Design review of a minibinder against a Eubacteriales NADPH-dependent FMN reductase-like domain-containing protein

Target sequence: MALCVVLIVMPMSKPEQVLVLFGSPNKKGYTHILTSLYLEQLQNKLHNQMEIEYIYAYEKKYLPCLGCEKCDTTGVCIWNQKDQYDQLLEKIQQADTVVLASPVYFSGFPAPLKALIDRAQQKYAVKFKNGKGVNQKLRRGVLISTCGADTTKFFPMLQLAAGMFFDCLDIGIAETLFASNTDDPGNIKISDMEQKARDVK

Starting binder, the first baseline: GDDDDEDDAIYERHYRAHMEQLRAQLASLRARREAAGDGEEAEVLRLQEAVVRLHIEMKKDFRRLWREARRRRRQQ

Predicted complex (target, then binder):
């Protein structure tokens, strides 16, 4: 009886593949904390059918795009083998959800994460210059960002950049989560996530 | 298999889904802005609304570029 109930309720399915592109130099700071809160809510929604991988931009140190335009014809960046950006692209292509998680540095992303983002120029070229590279899966993009100052005015700038990055990768930006005033831990302000975290479905 | 027809159908399906998400976000931001009244919160929501509008327009441009690229591939 119990075995039959389990088989009826839980059809076999693959775990959701969640890839976090992490842009903070501090692996245990508020960017990490906010990301962990989001992933806990997502894990509950998915009934623990989720696998998470972090890519730490400050550890990978991907080389910056040179603007050389060689990928316009080859579809491949000249640096891909040197810094293993091709392995990152494979993980992105397999992911169901991709999270950009980053503090705000000067109205933008920290330099190591921005280098990772700019290297998506090769995917832009494949898709929009050469008409290739669509992914069969409809995939979700998430932007998680933190700001030390007591203001939310900088987050829209990161939101636009994240959206364009995701567009190159066949990912739609679906959720944003922001925390401001992280320099004053007793008075951190969270927006967008609090509303979405309460919506289980 | 028939990669050209399948790729076109996949792109258009994803385009519709992602645009629907952006338009829903735009509607939500408008409602929140109207509820916020005047002040800094309403100003930030106006900026977010403008960003989503810009993103929608840029996705329309990306779709045009995709279609041009697909046409060129079929001519080769």
């Amino acid at each position: 009886m119990a075995l039959c109930v389990v088989l009826i309720v839980m059809p076999m399915s693959k775990p959701e593949q969640v890839l976090v592109l992490f842009g903070s130099p501090n692996k245990k700071g508020y960017t990490h904390i906010l990301t962990s809160l989001y992933l806990e809510q997502l894990q509950n929604k998915l009934h623990n059918q989720m696998e998470i991988e972090y890519i730490y931009a400050y550890e990978k140190k991907y080389l910056p795009c040179l603007g050389c335009e060689k990928c316009d014809t080859t579809g491949v960046c000249i640096w891909n083998q040197k810094d293993q950006y091709d392995q990152l692209l494979e993980k992105i292509q397999q992911a169901d959800t991709v999270v950009l998680a980053s503090p705000v540095y000067f109205s933008g992303f920290p330099a190591p994460l921005k280098a990772l983002i700019d290297r998506a120029q090769q995917k832009y070229a494949v898709k929009f210059k050469n008409g290739k590279g669509v992914n069969q899966k409809l995939r979700r993009g998430v932007l998680i960002s933190t700001c030390g100052a007591d203001t939310t005015k900088f987050f829209p700038m990161l939101q636009l950049a994240a959206g364009m990055f995701f567009d190159c990768l066949d990912i739609g930006i679906a959720e944003t989560l922001f925390a401001s005033n992280t320099d004053d831990p007793g008075n951190i302000k969270i927006s967008d996530m609090e509303q979405k975290a309460r919506d289980v479905k | 298999g028939d990669d050209d027809d399948e790729d076109d159908a996949i792109y258009e399906r994803h385009y519709r889904a992602h645009m629907e998400q952006l338009r829903a976000q735009l509607a939500s931001l408008r409602a929140r802005r109207e509820a916020a009244g005047d002040g800094e919160e309403a100003e930030v929501l106006r900026l977010q609304e403008a960003v989503v509008r810009l993103h929608i327009e840029m996705k329309k441009d990306f779709r045009r570029l995709w279609r041009e690229a697909r046409r060129r591939r079929r001519q080769q």

The binder's two helices lay across a target surface running from Y124 and F128, through the G131–L138 loop, to the helix bearing P156, L160 and D167. Residues numbered up to 76 are the binder's, and all higher numbers are the target's. Every structure and effect described here was computed, not measured.

Mutant 1. For L22->R + A69->Q + R72->L, predicted affinity fell sharply, and no reliable bound structure emerged. L22 had made no consistent contact, but near the end of the second helix, A69 had rested against N130 and R72 had hydrogen-bonded to the K129 backbone. A leucine side chain cannot supply that bond, which may have contributed.

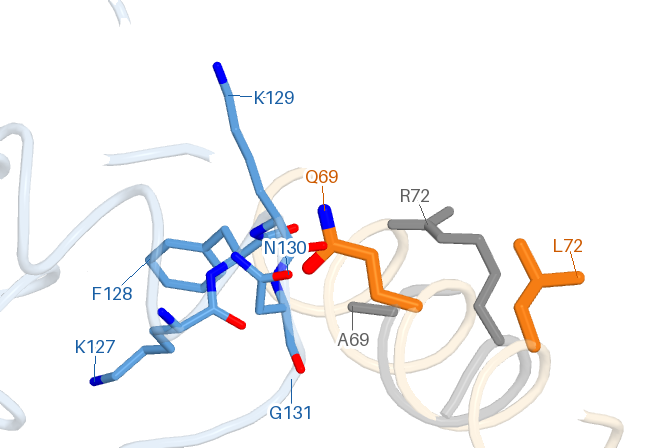
A69->Q and R72->L overlaid on the baseline pose near target K127–G131, with old side chains gray, new ones orange and target residues blue. In every panel, a dashed line is a polar contact in that particular model; only those that persist from model to model count as bonds in the text.

Mutant 2. E6->Q + R32->F + E40->D was predicted to be strongly affinity-reducing, leaving the binder's placement uncertain. E6 and E40 had only grazed Q136 and K153, whereas R32 had formed a salt bridge with D192. Losing that charge pair to phenylalanine was a plausible cause, though not an isolated one.

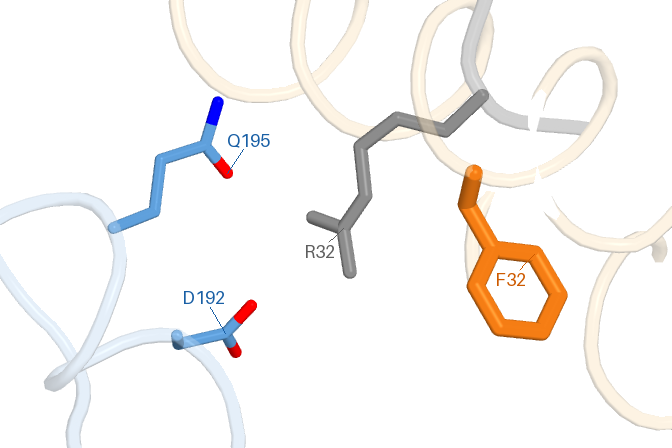
R32->F overlaid on the baseline pose beside target D192 and Q195.

Mutant 3. E40->D + V44->I left modelled binding essentially unaffected, and the baseline stood. The shorter D40 lost a marginal contact with K153, while I44 kept T152 and traded K153 for P156. This end of the second helix seemed to tolerate conservative changes, making D40 an unlikely explanation for mutant 2.

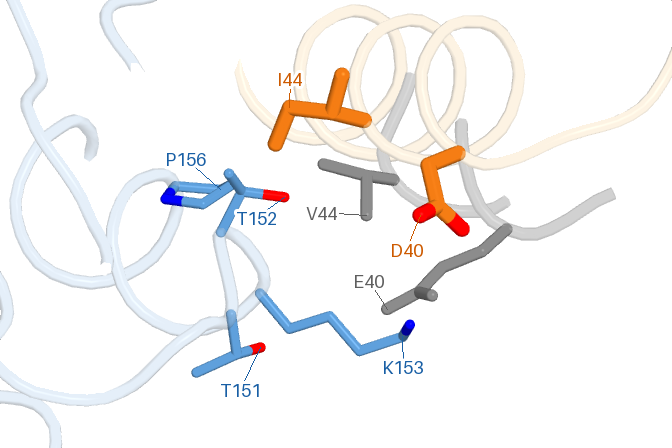
V44->I and E40->D beside target T151, T152, K153 and P156.

Mutant 4. For Q48->I + A69->G + R70->A, predicted affinity fell. I48 still met P156, but G69 only skimmed N130, and A70 could not hydrogen-bond to the G131 backbone, although R73 took up that role. Trimming two neighbouring side chains may have loosened the hold on this turn, and glycine also tends to destabilize helices.

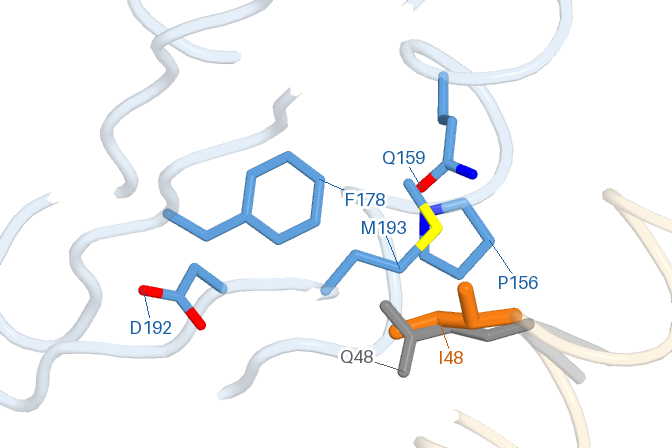
Q48->I with target P156, Q159, F178, D192 and M193.

Mutant 5. H55->W + A69->Q was computed to be strongly affinity-reducing. At the centre of the interface, H55 had hydrogen-bonded to D167. The bulkier tryptophan lost that bond and lay against Q159, G163 and I173. Q69 touched K129 and N130, while R72 lost its backbone bond. Either mutation could have been responsible, since Q69 also featured in mutant 1.

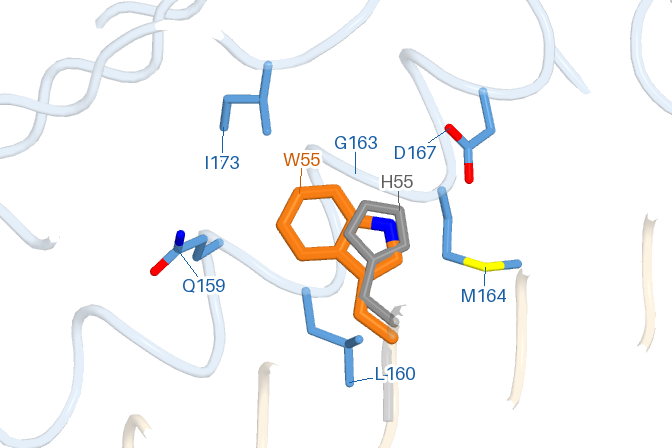
H55->W among target Q159, L160, G163, M164, D167 and I173.

Mutant 6. E40->A + L65->E + R70->P gave poorer predicted binding. A40 made no lasting contact. Where leucine had brushed Y124 and F128, E65 hydrogen-bonded to the first and leaned on the second. However, P70 lost G131 and R72 lost its bond to K129, suggesting that proline disturbed the helix enough to outweigh any gain.

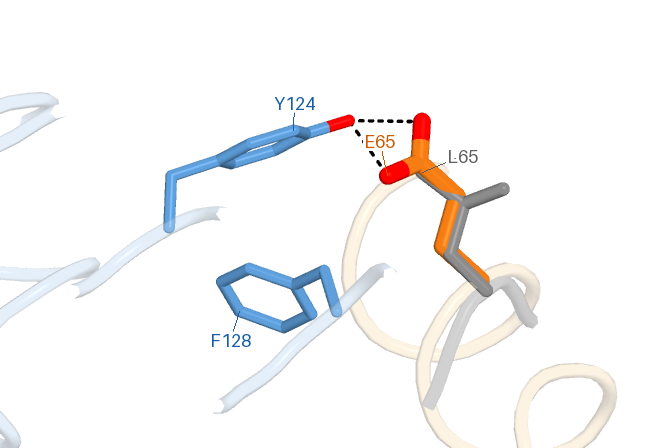
L65->E beside target Y124 and F128.

Mutant 7. For L47->I + V52->S + R70->H, expected affinity dropped steeply, with no dependable docking arrangement. L47 had covered P156, V52 had grazed Q159, and R70 had bonded to the G131 backbone. Altered branching at 47, lost hydrophobicity at 52 and shorter reach at 70 were all possible causes.

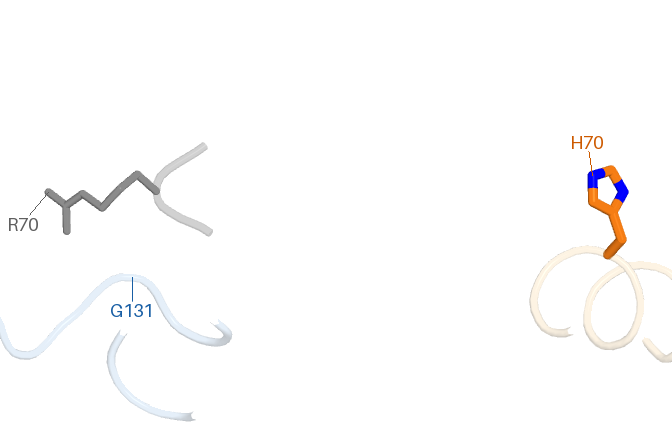
R70->H overlaid on the baseline pose near target G131.

Mutant 8. L65->I + R73->K was affinity-reducing in the prediction. I65 settled against F128 without a polar group to offer Y124. K73 lost G131 and kept a positive charge beside K132. F62 also slipped from D167, and A69 from N130, so even these conservative mutations may have shifted the helix.

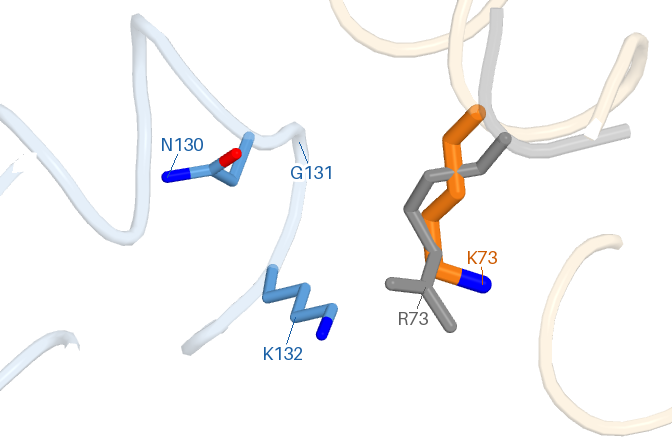
R73->K beside target N130, G131 and K132.

Mutant 9. I10->V + E40->V + A69->K led to poorer modelled binding. V10 preserved the contacts with V134 and Q136, and V40 stayed clear of the target. K69 touched K129 instead of N130, and R72 again lost its backbone bond. A long, positive side chain probably suited this lysine-rich turn poorly.

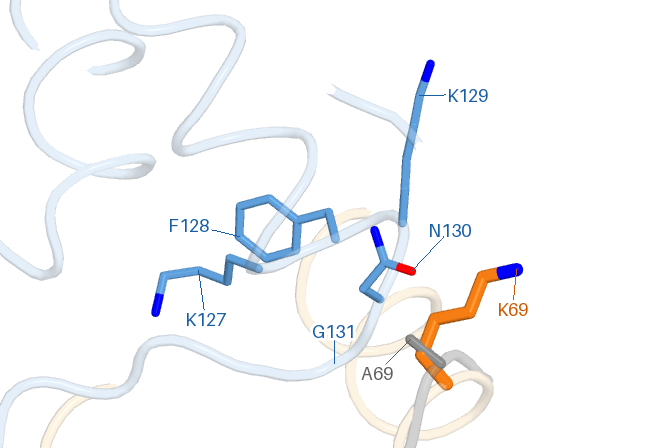
A69->K beside target K127–G131.

Mutant 10. For Q48->R + L65->Y + R73->A, predicted affinity fell heavily, and the complex could not be modelled reliably. Q48 had lain against P156, L65 at the edge of Y124 and F128, and R73 along G131 and K132. Alanine removed a potential charge repulsion, but any benefit may have been outweighed by lost contact or crowding from the larger residues.

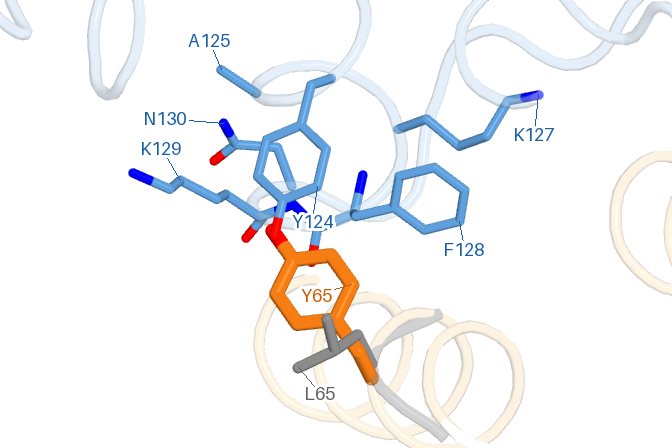
L65->Y overlaid on the baseline pose near target Y124, A125 and K127–N130.

Mutant 11. Q25->E + L65->Q was predicted to be affinity-enhancing and became the baseline. In the first helix, Q25 had scarcely reached Q159, whereas E25 hydrogen-bonded to it and formed a salt bridge with K196. Q65 hydrogen-bonded to Y124, as E65 had in mutant 6, but without an accompanying proline. R13 also gained a bond to the Q136 backbone. Turning marginal contacts into polar pairings probably helped, though neither mutation was tried alone.

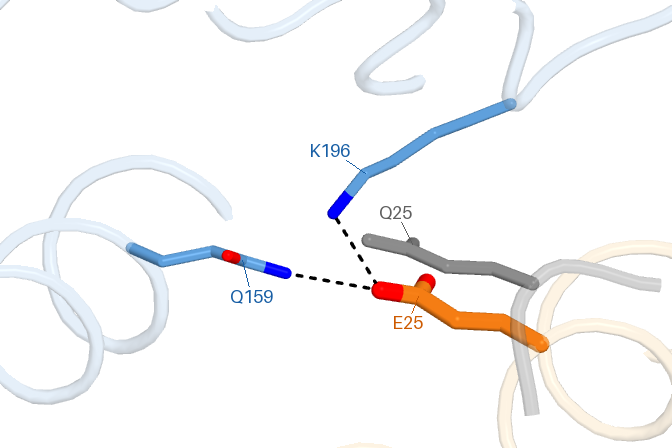
Q25->E with target Q159 and K196.

Mutant 12. Y11->F + L54->A + R70->Q improved computed binding, and all three mutations were carried forward. F11 kept tyrosine's contacts with K127, F128 and V134, so the hydroxyl appeared dispensable. A54 largely withdrew from L160. Q70 preserved the G131 backbone bond while removing a positive charge near the target's lysines. That charge relief might have helped, but the contacts alone did not explain the gain.

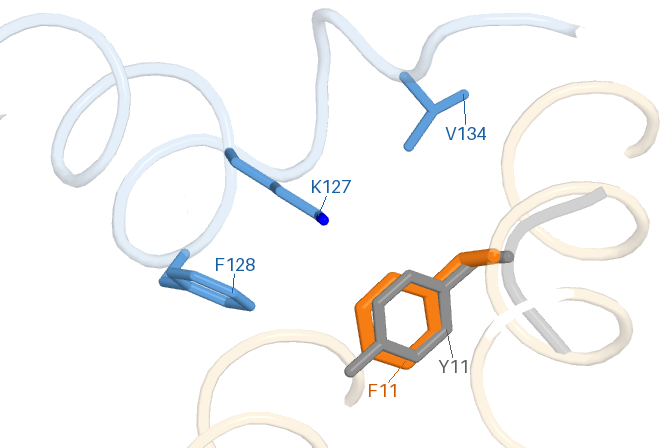
Y11->F against target K127, F128 and V134.

Mutant 13. For M58->R + F62->Y, predicted affinity fell far below the new baseline, and the binding geometry was unresolved. M58 had lightly touched M164, while F62 had nestled against Y124, F128 and D167. Adding a charge and a hydroxyl to this largely hydrophobic patch probably carried a cost in lost hydration.

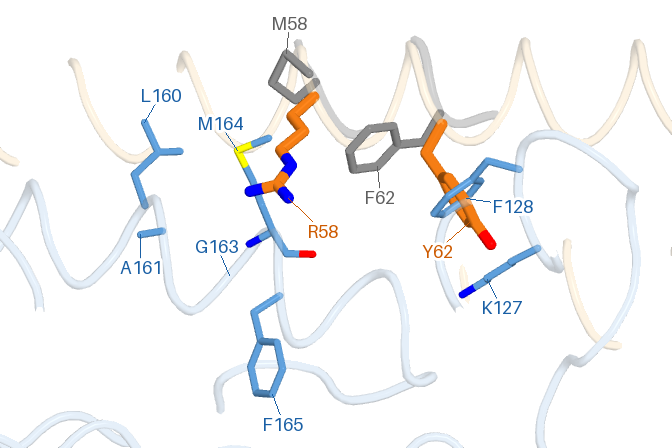
F62->Y and M58->R overlaid on the baseline pose near target K127, F128, L160 and M164.

Mutant 14. E25->F + Q65->L + R73->K was strongly affinity-reducing in the model, which found no trustworthy complex. The two nonpolar replacements could not reproduce the hydrogen bonds from E25 to Q159 and from Q65 to Y124. This was consistent with those bonds mattering, although K73 had also been part of the setback in mutant 8.

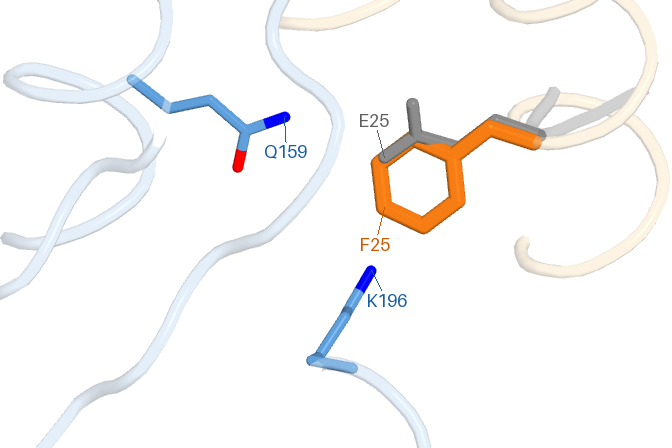
E25->F overlaid on the baseline pose beside target Q159 and K196.

Mutant 15. D38->G + V44->L + M58->F gave poorer predicted binding. Position 38, in the loop between the helices, stayed off the target. L44 kept K153 but lost T152, which both valine and isoleucine had reached, hinting at a preference for beta-branching. F58 met M164 more fully than methionine had, without a net benefit.

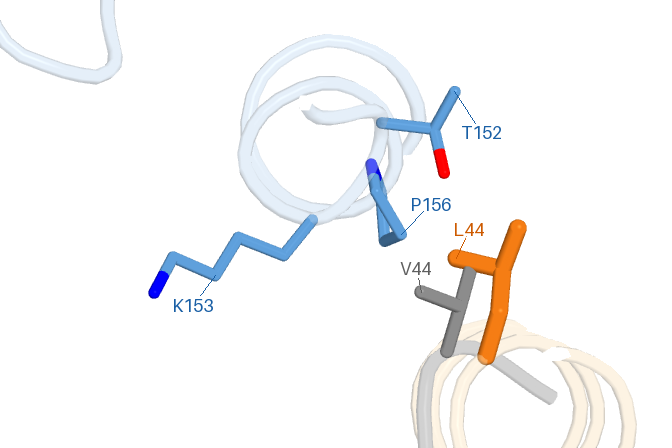
V44->L beside target T152, K153 and P156.

Mutant 16. For M58->F + W66->F, expected affinity fell. F58 contacted L160 and M164, while the smaller F66 retained K127, G131 and V134 but lost K132. R13 also lost its bond to Q136. Tryptophan's broader ring may have covered the loop better, but F58, shared with mutant 15, could equally have been the liability.

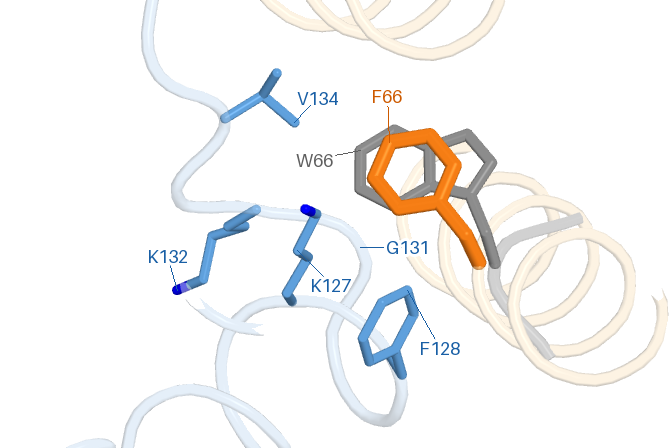
W66->F among target K127, F128, G131, K132 and V134.

The best design overall was mutant 12, which carried Y11->F + Q25->E + L54->A + L65->Q + R70->Q. Its interface was modelled with confidence, and its predicted binding surpassed the starting design's.

Final sequence: GDDDDEDDAIFERHYRAHMEQLRAELASLRARREAAGDGEEAEVLRLQEAVVRAHIEMKKDFRRQWREAQRRRRQQ

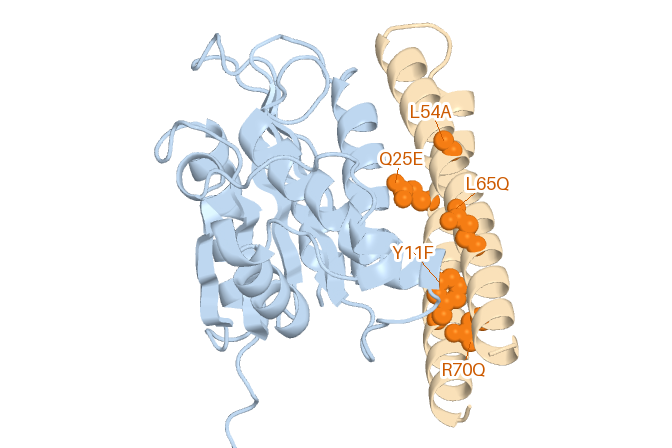
The final complex, with the target pale blue, the binder pale orange and side chains that differ from the start as orange spheres.

The predictions favored a hydrophobic contact surface supported by specific polar bonds, although mutations always came in groups, so individual preferences remain inferences. Aromatic F11, F62 and W66, together with I10, covered the region around Y124, F128 and V134. Aliphatic V44, L47 and V51 covered T152, P156 and L160, while alanine sufficed at 54. H55 and K59 paired with D167.

The favored polar additions were glutamate at 25 for Q159 and glutamine at 65 for Y124. Its salt bridge to K196 was absent from the final model, making Q159 the steadier partner for E25. Along the K129–K132 turn, the predictions favored a small residue at 69, a neutral hydrogen-bond donor at 70 and arginine at 72. They argued against helix-breaking residues or long side chains at 69, proline at 70, tryptophan at 55, arginine or phenylalanine at 58, and removing the polar groups at 25 and 65.